Mutating a minibinder against molybdenum cofactor biosynthesis protein MoaE

The target was molybdenum cofactor biosynthesis protein MoaE from a Chloroflexota bacterium.

Target sequence: MSERYIEITSEEINFEKLYDFCNENHFGAVNVFFGVTRNFNNNKKVLFLEYEAYEEMSKKIINQIIDEMMNKWDIGKVAISHRFGRVNIGKISMILVISSKHRKNSISATDYFIDRLKEIVPIWKKEFYEDGENWLSSTPG

Starting binder sequence: MIEEIKEAMEEVKKLEKEKKPTIKVESKNFKFKMEKKKNKVEIAIHVKELNKEIQELIEKLVELAIKEALEQ

The predicted pose of the binder on its target:
């Protein structure tokens, strides 16, 4: 069975599928990270975010990040799903699940993945307001 | 571990009025962290057991945490 599952999708993320992929009884720890859209600005109400993704390049770069963290820590399985397209406020935009024998490894690998994802994965987001749109040039959020 | 997760749910409910950008609940077999950022909420959960009941409790805890993070 593969040690990694990578998904970039316009659909709502199925947490059960990601959790089950990483669910093996011989691992002693699981770390789960959820990214959720939220209304930020006191001056304007954000209605929704739209994520734009270069799917094939994003999957390639995510595979590279997983290779890097598997070289740094003894981790078991990694499952990652990130949305593209419209994500309403309060909806999950990404889920990352990492299992390992020792808890500090899954926690450290999670932090590493999130930092690297923000740095190099080409997934962009744009905020939509009641009276217009504002382009954000940050990587995933 | 199940009781630790249930206790975390109660703690999240109690902390809703504190308006802190970061909420942590930690115990021996379970860790929860919620961090409110500019345009997203980040939720990290650490567990030592992977079964269906734990998964369902995690889903309930995340739903509660999202609700609390988005309320005024």
């Amino acid at each position: 069975m593969s040690e990694r599952y990578i998904e970039i999708t316009s659909e709502e993320i199925n947490f059960e599928k990601l959790y089950d992929f990483c669910n093996e009884n011989h691992f002693g720890a699981v770390n789960v990270f959820f990214g959720v859209t939220r209304n930020f600005n006191n001056n304007k109400k954000v209605l929704f975010l739209e994520y734009e993704a270069y799917e094939e390049m994003s999957k390639k770069i995510i595979n590279q990040i997983i290779d890097e963290m598997m070289n740094k820590w003894d981790i078991g399985k990694v499952a990652i799903s990130h949305r593209f397209g419209r994500v309403n406020i309060g909806k999950i935009s990404m889920i990352l699940v990492i299992s390992s024998k020792h808890r500090k490894n899954s926690i450290s690998a999670t932090d590493y993945f999130i930092d690297r994802l923000k740095e190099i994965v080409p997934i962009w987001k744009k905020e939509f307001y009641e009276d217009g749109e504002n382009w954000l040039s940050s990587t995933p959020g | 571990m199940i009781e630790e997760i249930k206790e975390a749910m109660e703690e999240v409910k109690k902390l809703e009025k504190e308006k802190k950008p970061t909420i942590k609940v930690e115990s021996k077999n379970f860790k929860f962290k919620m961090e409110k950022k500019k345009n997203k909420v980040e939720i990290a959960i650490h567990v030592k057991e992977l079964n269906k009941e734990i998964q369902e409790l995690i889903e309930k805890l995340v739903e509660l945490a999202i609700k609390e993070a988005l309320e005024q």

All binding outcomes came from computed assessments of predicted structures, and nothing was measured.

The first mutant carried E42K, which made the modelled interaction far weaker than in the starting design, the initial template. E42, on the binder's third strand, had rested against target F33 and formed a salt bridge with target K118. Lysine probably turned that attraction into repulsion, and the mutant could not be placed reliably on the target.

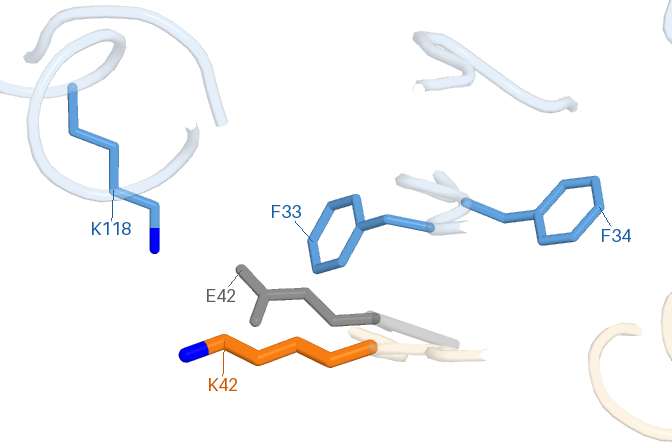
E42K laid onto the template's pose, with the old side chain gray, the new one orange, and target F33, F34 and K118 blue. Here and below, any dashes link polar atoms that lie close in one sampled model; the discussion ignores those that don't recur across predictions.

K52E was also predicted to impair binding severely. K52, on the binder's second helix, had formed a salt bridge with target E16. The mutation would bring two negative charges together, a likely reason why no dependable complex emerged.

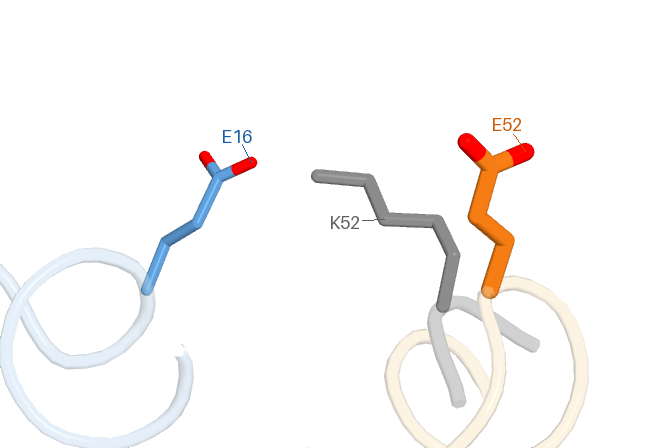
K52E overlaid on the template's pose beside target E16.

With K40S and I66E together, the modelled interaction became much weaker. K40, on the binder's third strand, had hydrogen-bonded to the backbone of target G141, while I66, on the second helix, lay against target V36 and G90. The mutant's placement was uncertain. A carboxylate would plausibly be costly on that nonpolar patch, although the two effects were not separated.

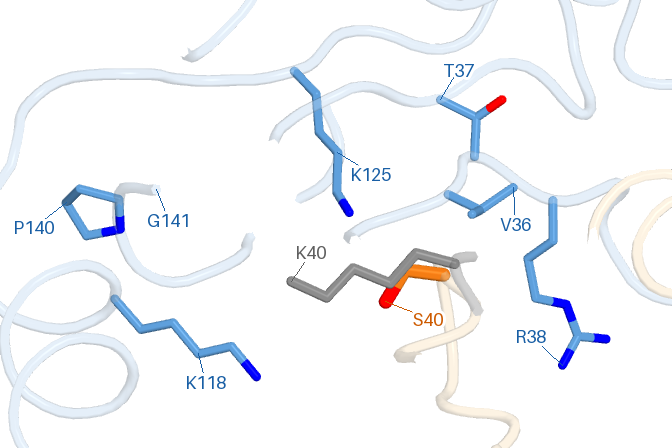
K40S with target V36, T37, R38, K118, K125, P140 and G141.

I66F greatly impaired predicted binding and left the binder without a well-defined position. Phenylalanine preserved the hydrophobic character of the site, but its broad, rigid ring may not have fitted where isoleucine met target V36 and G90.

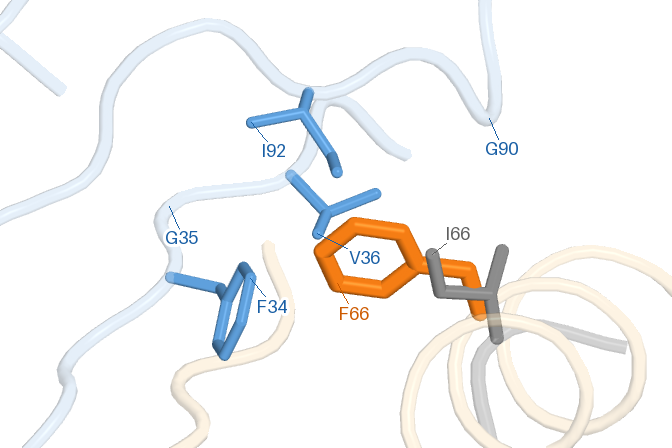
I66F superimposed on the template's pose near target F34, G35, V36, G90 and I92.

Combining I45V and H46P weakened the modelled interaction sharply. Both residues lay on the binder's third strand, where I45 had paired backbones with target V32, and H46 had hydrogen-bonded to the backbone of target V30 while touching target A29, R103 and I107. Proline lacks an amide hydrogen and suits strands poorly, which could explain the absence of a reliable complex, though the smaller valine may have contributed.

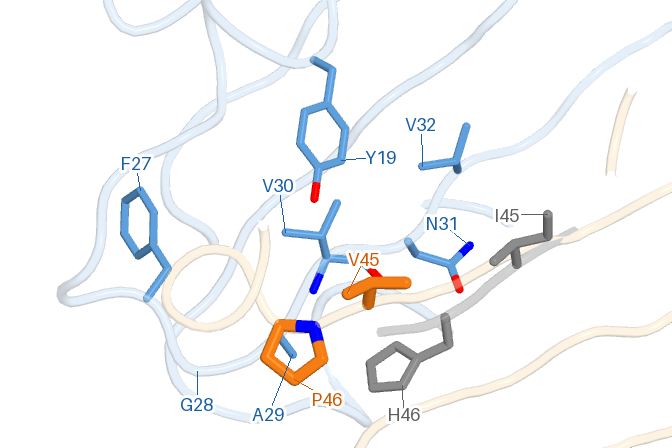
I45V and H46P laid onto the template's pose with target Y19, F27, G28, A29, V30, N31 and V32.

I66A was predicted to bind far more weakly, with no trustworthy docking arrangement. Alanine was probably too short to cover target V36 and G90. Taken with the phenylalanine mutant, this suggested that the site needed a particular size and shape as well as a nonpolar side chain.

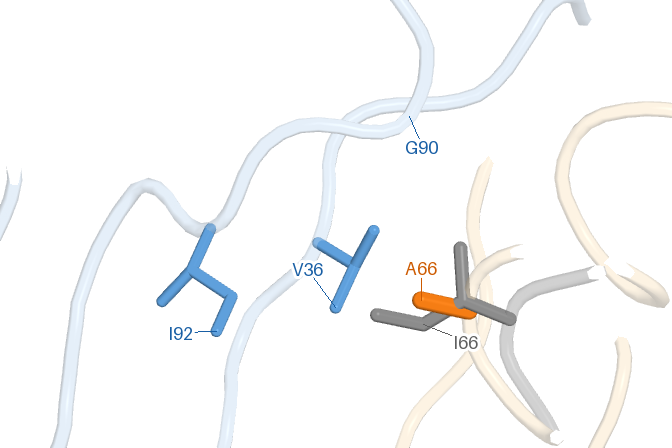
I66A overlaid on the template's pose beside target V36, G90 and I92.

V47L left predicted binding essentially unchanged and was not kept. Leucine preserved the third strand's backbone hydrogen bond with target V30 and added packing against that residue, but binder I58 lost contact with target F34. The gain and loss may have cancelled.

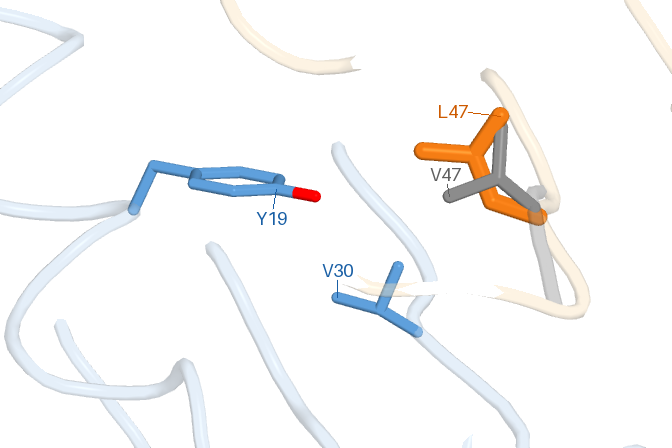
V47L with target Y19 and V30.

K36G made the modelled interaction far weaker. K36, on the binder's second strand, had only grazed target R38, and glycine merely brushed target F40. Elsewhere, binder A69 gained a backbone hydrogen bond to target R38 and binder L70 met target I89, while binder K40 stopped packing against target G141. These shifts did not explain so large a loss; glycine's flexibility may have destabilized the strand.

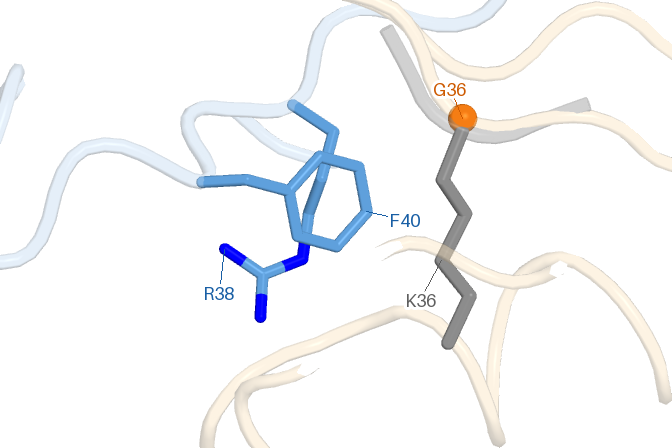
K36G with target R38 and F40.

H46K strongly impaired predicted binding, and the mutant's position on the target was unresolved. Histidine had fitted against target A29, R103 and I107. A long, positively charged lysine was probably a poor neighbor for the arginine.

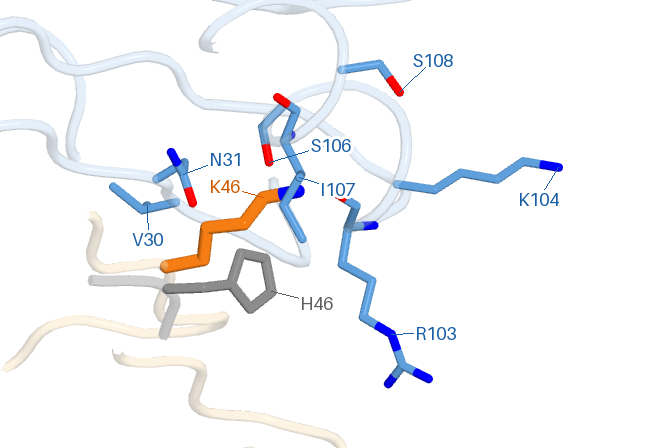
H46K superimposed on the template's pose with target V30, N31, R103, K104, S106, I107 and S108.

H46N made the modelled interaction far stronger. Asparagine gave up the contact with target A29 but kept the hydrogen bond to the backbone of target V30 and the packing against target R103 and I107. It also added hydrogen bonds to target N31 and R103. Its small, neutral amide can both donate and accept hydrogen bonds, which probably suited this partly polar site. Elsewhere, binder K31 gained packing against target R103, and binder K40 lost its packing against target G141. This mutant became the template.

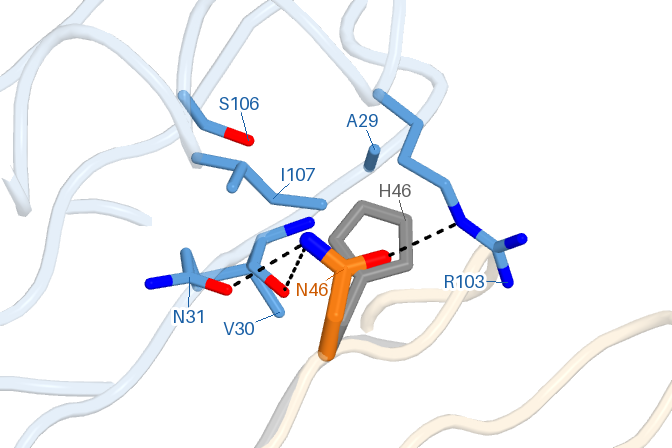
H46N with target A29, V30, N31, R103, S106 and I107.

The pair N46H and E49Q was predicted to impair binding relative to the new template. Restoring histidine removed the hydrogen bonds to target N31 and R103, and binder K31 and K48 no longer leaned on that arginine. Binder loop residue 49 made only glancing contacts in either form, so the reversal at position 46 was the likelier cause.

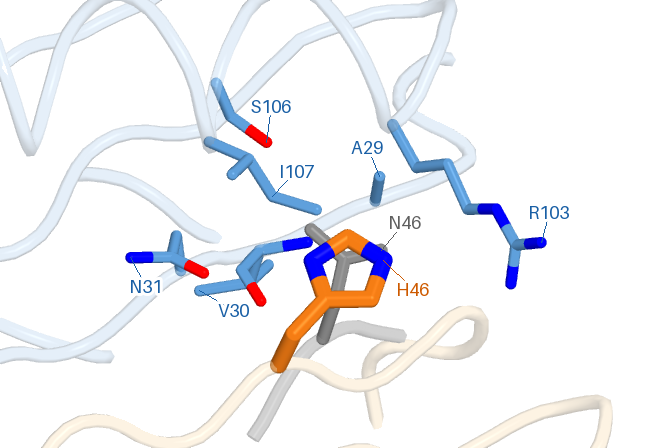
N46H with target A29, V30, N31, R103, S106 and I107.

S27G with A44V gave a weaker modelled interaction. On the binder's first strand, glycine lost serine's faint contact with target R103. On the third, valine packed against target F33, which alanine had scarcely reached, and binder K36 also settled against target R38. The added contacts did not account for the decline, which might have reflected a more flexible first strand.

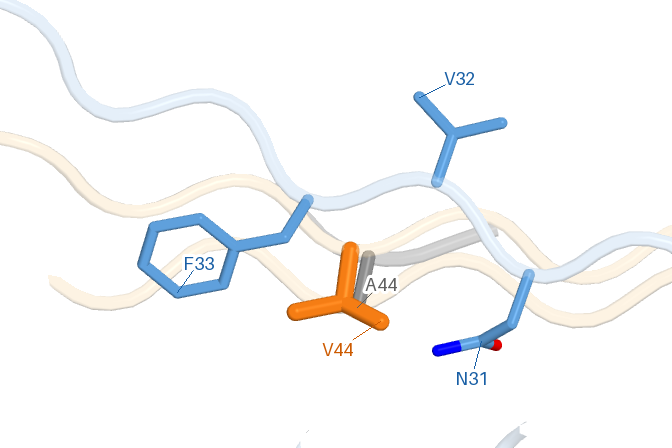
A44V with target N31, V32 and F33.

Predicted binding fell steeply with K37E and K38I, and no reliable complex was obtained. In this binder loop, K37 had made a backbone hydrogen bond to target R38 and sat near the like charge of target K118, while K38 only skimmed target R38 and N39. Charge alone would have favored glutamate near K118, so the pair may instead have disturbed the loop's shape.

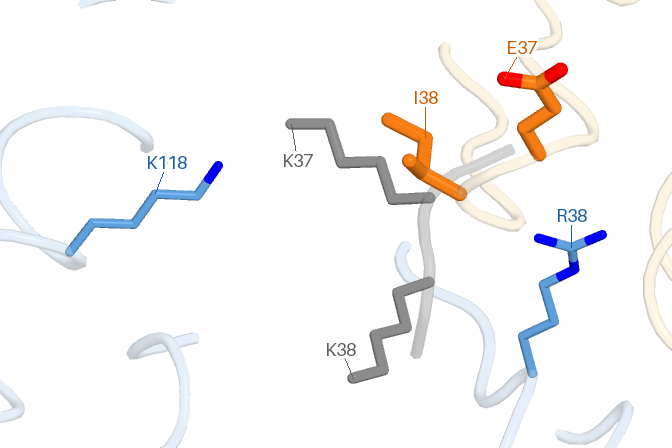
K37E and K38I laid onto the template's pose near target R38 and K118.

K48W weakened the modelled interaction. Tryptophan kept this binder loop position against target R103 and removed a like-charge pairing. However, binder K31 lost contact with R103, and binder N46 lost its hydrogen bond to target N31. The bulky ring may have unsettled its neighbors, at a cost that a new backbone hydrogen bond from binder K28 to target R103 did not repay.

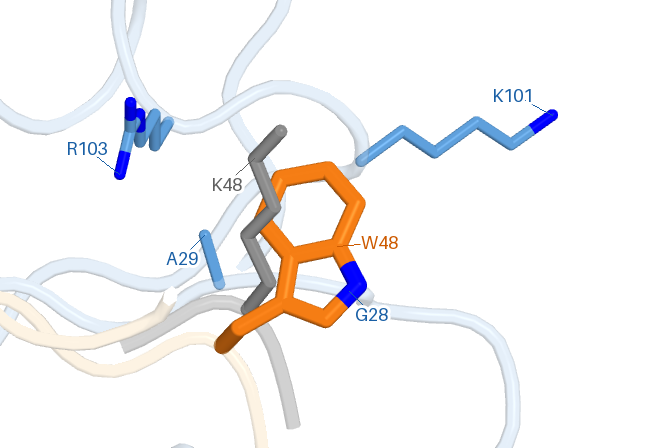
K48W with target G28, A29, K101 and R103.

I45R was predicted to impair binding greatly, leaving the binder's placement in doubt. I45 had joined the third strand to target V32 through a backbone hydrogen bond. Arginine could in principle make the same bond, so its long, charged side chain was probably at fault beside this nonpolar part of the target.

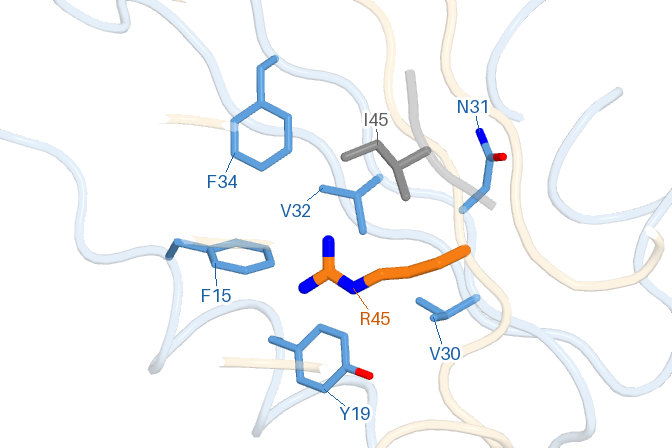
I45R overlaid on the template's pose with target F15, Y19, V30, N31, V32 and F34.

The mutant carrying E42D and E59A had a far weaker modelled interaction. Aspartate still touched target F33 but lost the salt bridge to target K118, while alanine on the second helix stayed against target F15. New contacts from binder K28 to target R103 and from binder L70 to target G90 did not compensate. Aspartate's shorter reach was a plausible cause, consistent with E42K, although E59A could have shared the blame.

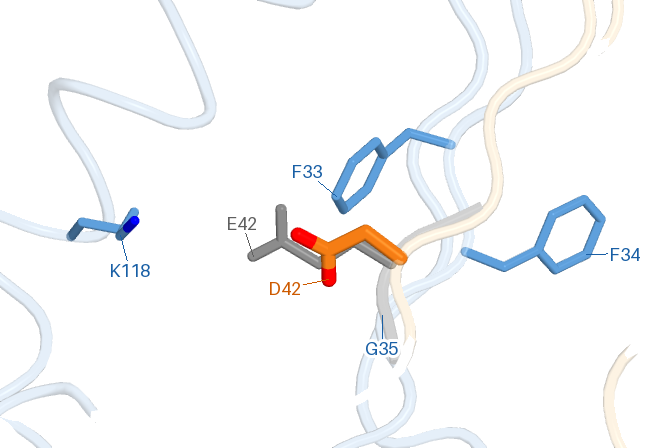
E42D with target F33, F34, G35 and K118.

Together, N39D and V41I were predicted to improve binding, and both entered the template. Binder loop residue 39 kept its backbone hydrogen bond with target R38. Residue 41, on the binder's third strand, still paired with target V36 and lay against target R38. These unchanged contacts did not explain the gain. Aspartate may have complemented the arginine's charge, or isoleucine may have packed more fully, but neither was tested alone.

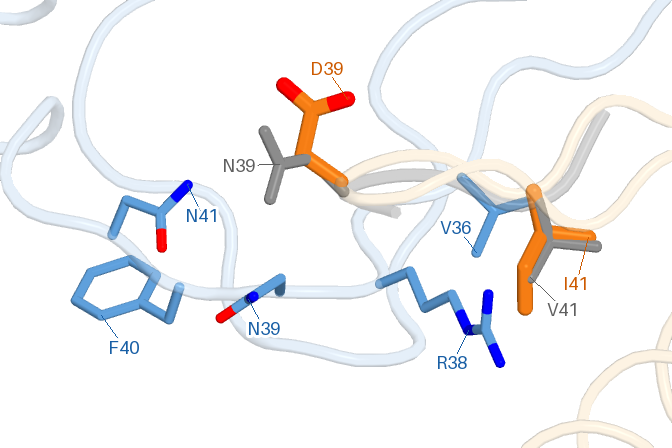
Binder mutations N39D and V41I with target V36, R38, N39, F40 and N41.

L50F made no appreciable difference to predicted binding, so the template kept leucine. In this binder loop, phenylalanine retained the contacts with target Y19, N23 and V30 and also reached target C22. The patch appeared to have room for a larger hydrophobic group without rewarding it.

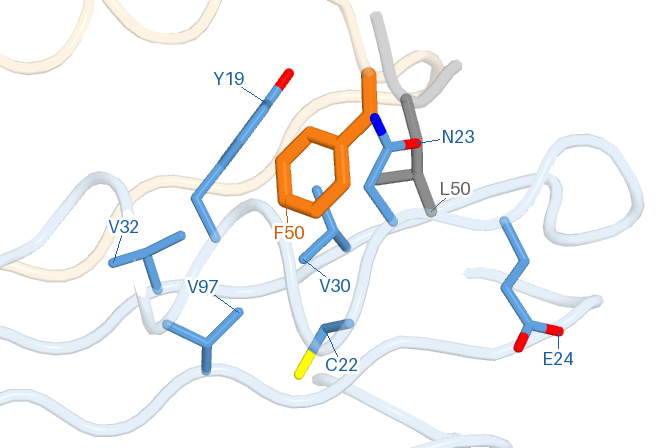
L50F with target Y19, C22, N23, E24, V30, V32 and V97.

With K40E and A44E, the modelled interaction stayed about as strong, and neither mutation was retained. On the binder's third strand, residue 40 exchanged a hydrogen bond to target S93 for a salt bridge with target K118. Binder E44 packed against and hydrogen-bonded to target N31, but also approached the negative charge of target D111. The new attractions may have been offset by that repulsion and the lost bond.

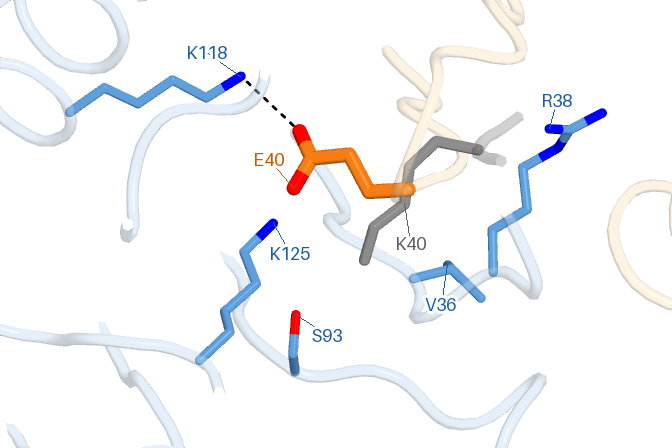
K40E with target V36, R38, S93, K118 and K125.

The best design overall carried N39D, V41I and H46N. Its interface was modelled with confidence, and its predicted binding was far stronger than that of the starting design.

Final binder sequence: MIEEIKEAMEEVKKLEKEKKPTIKVESKNFKFKMEKKKDKIEIAINVKELNKEIQELIEKLVELAIKEALEQ

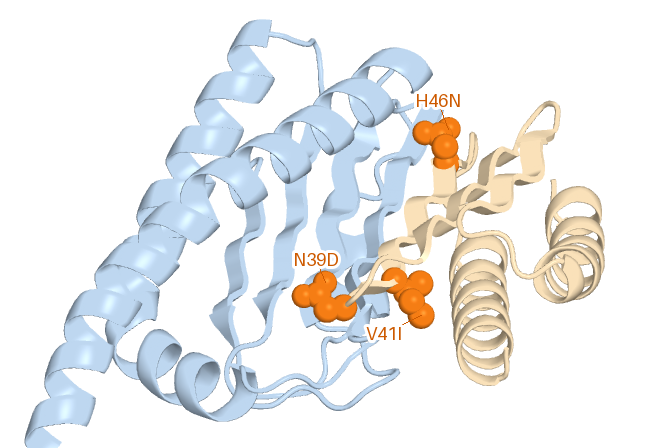
The final complex, with the target pale blue, the binder pale orange, and side chains that differ from the start shown as orange spheres.

The predictions favored a binder whose third strand and preceding loop paired with the target's backbone, with binder residues 39, 41, 43, 45 and 47 meeting target R38, V36, F34, V32 and V30, respectively. Aliphatic side chains occupied the four strand positions, and aspartate at 39 with isoleucine at 41 was preferred as a pair. The clearest preference was for asparagine at binder position 46, hydrogen-bonded to target N31 and R103. Also favored were glutamate at binder position 42, long enough to reach target K118, and lysine at 52, opposite target E16.

Beside the strand, binder L50 covered target Y19 and V30, binder I58 and V62 covered target F34, and isoleucine was the best residue tried at binder position 66, against target V36 and G90. The predictions argued against reversing either salt bridge, placing positive charge at binder position 45 or 46, changing the size of residue 66, or putting tryptophan at 48. Every mutant that introduced glycine or proline into a binder strand also had weaker predicted binding, and extra contacts alone were no assurance of a stronger modelled interaction.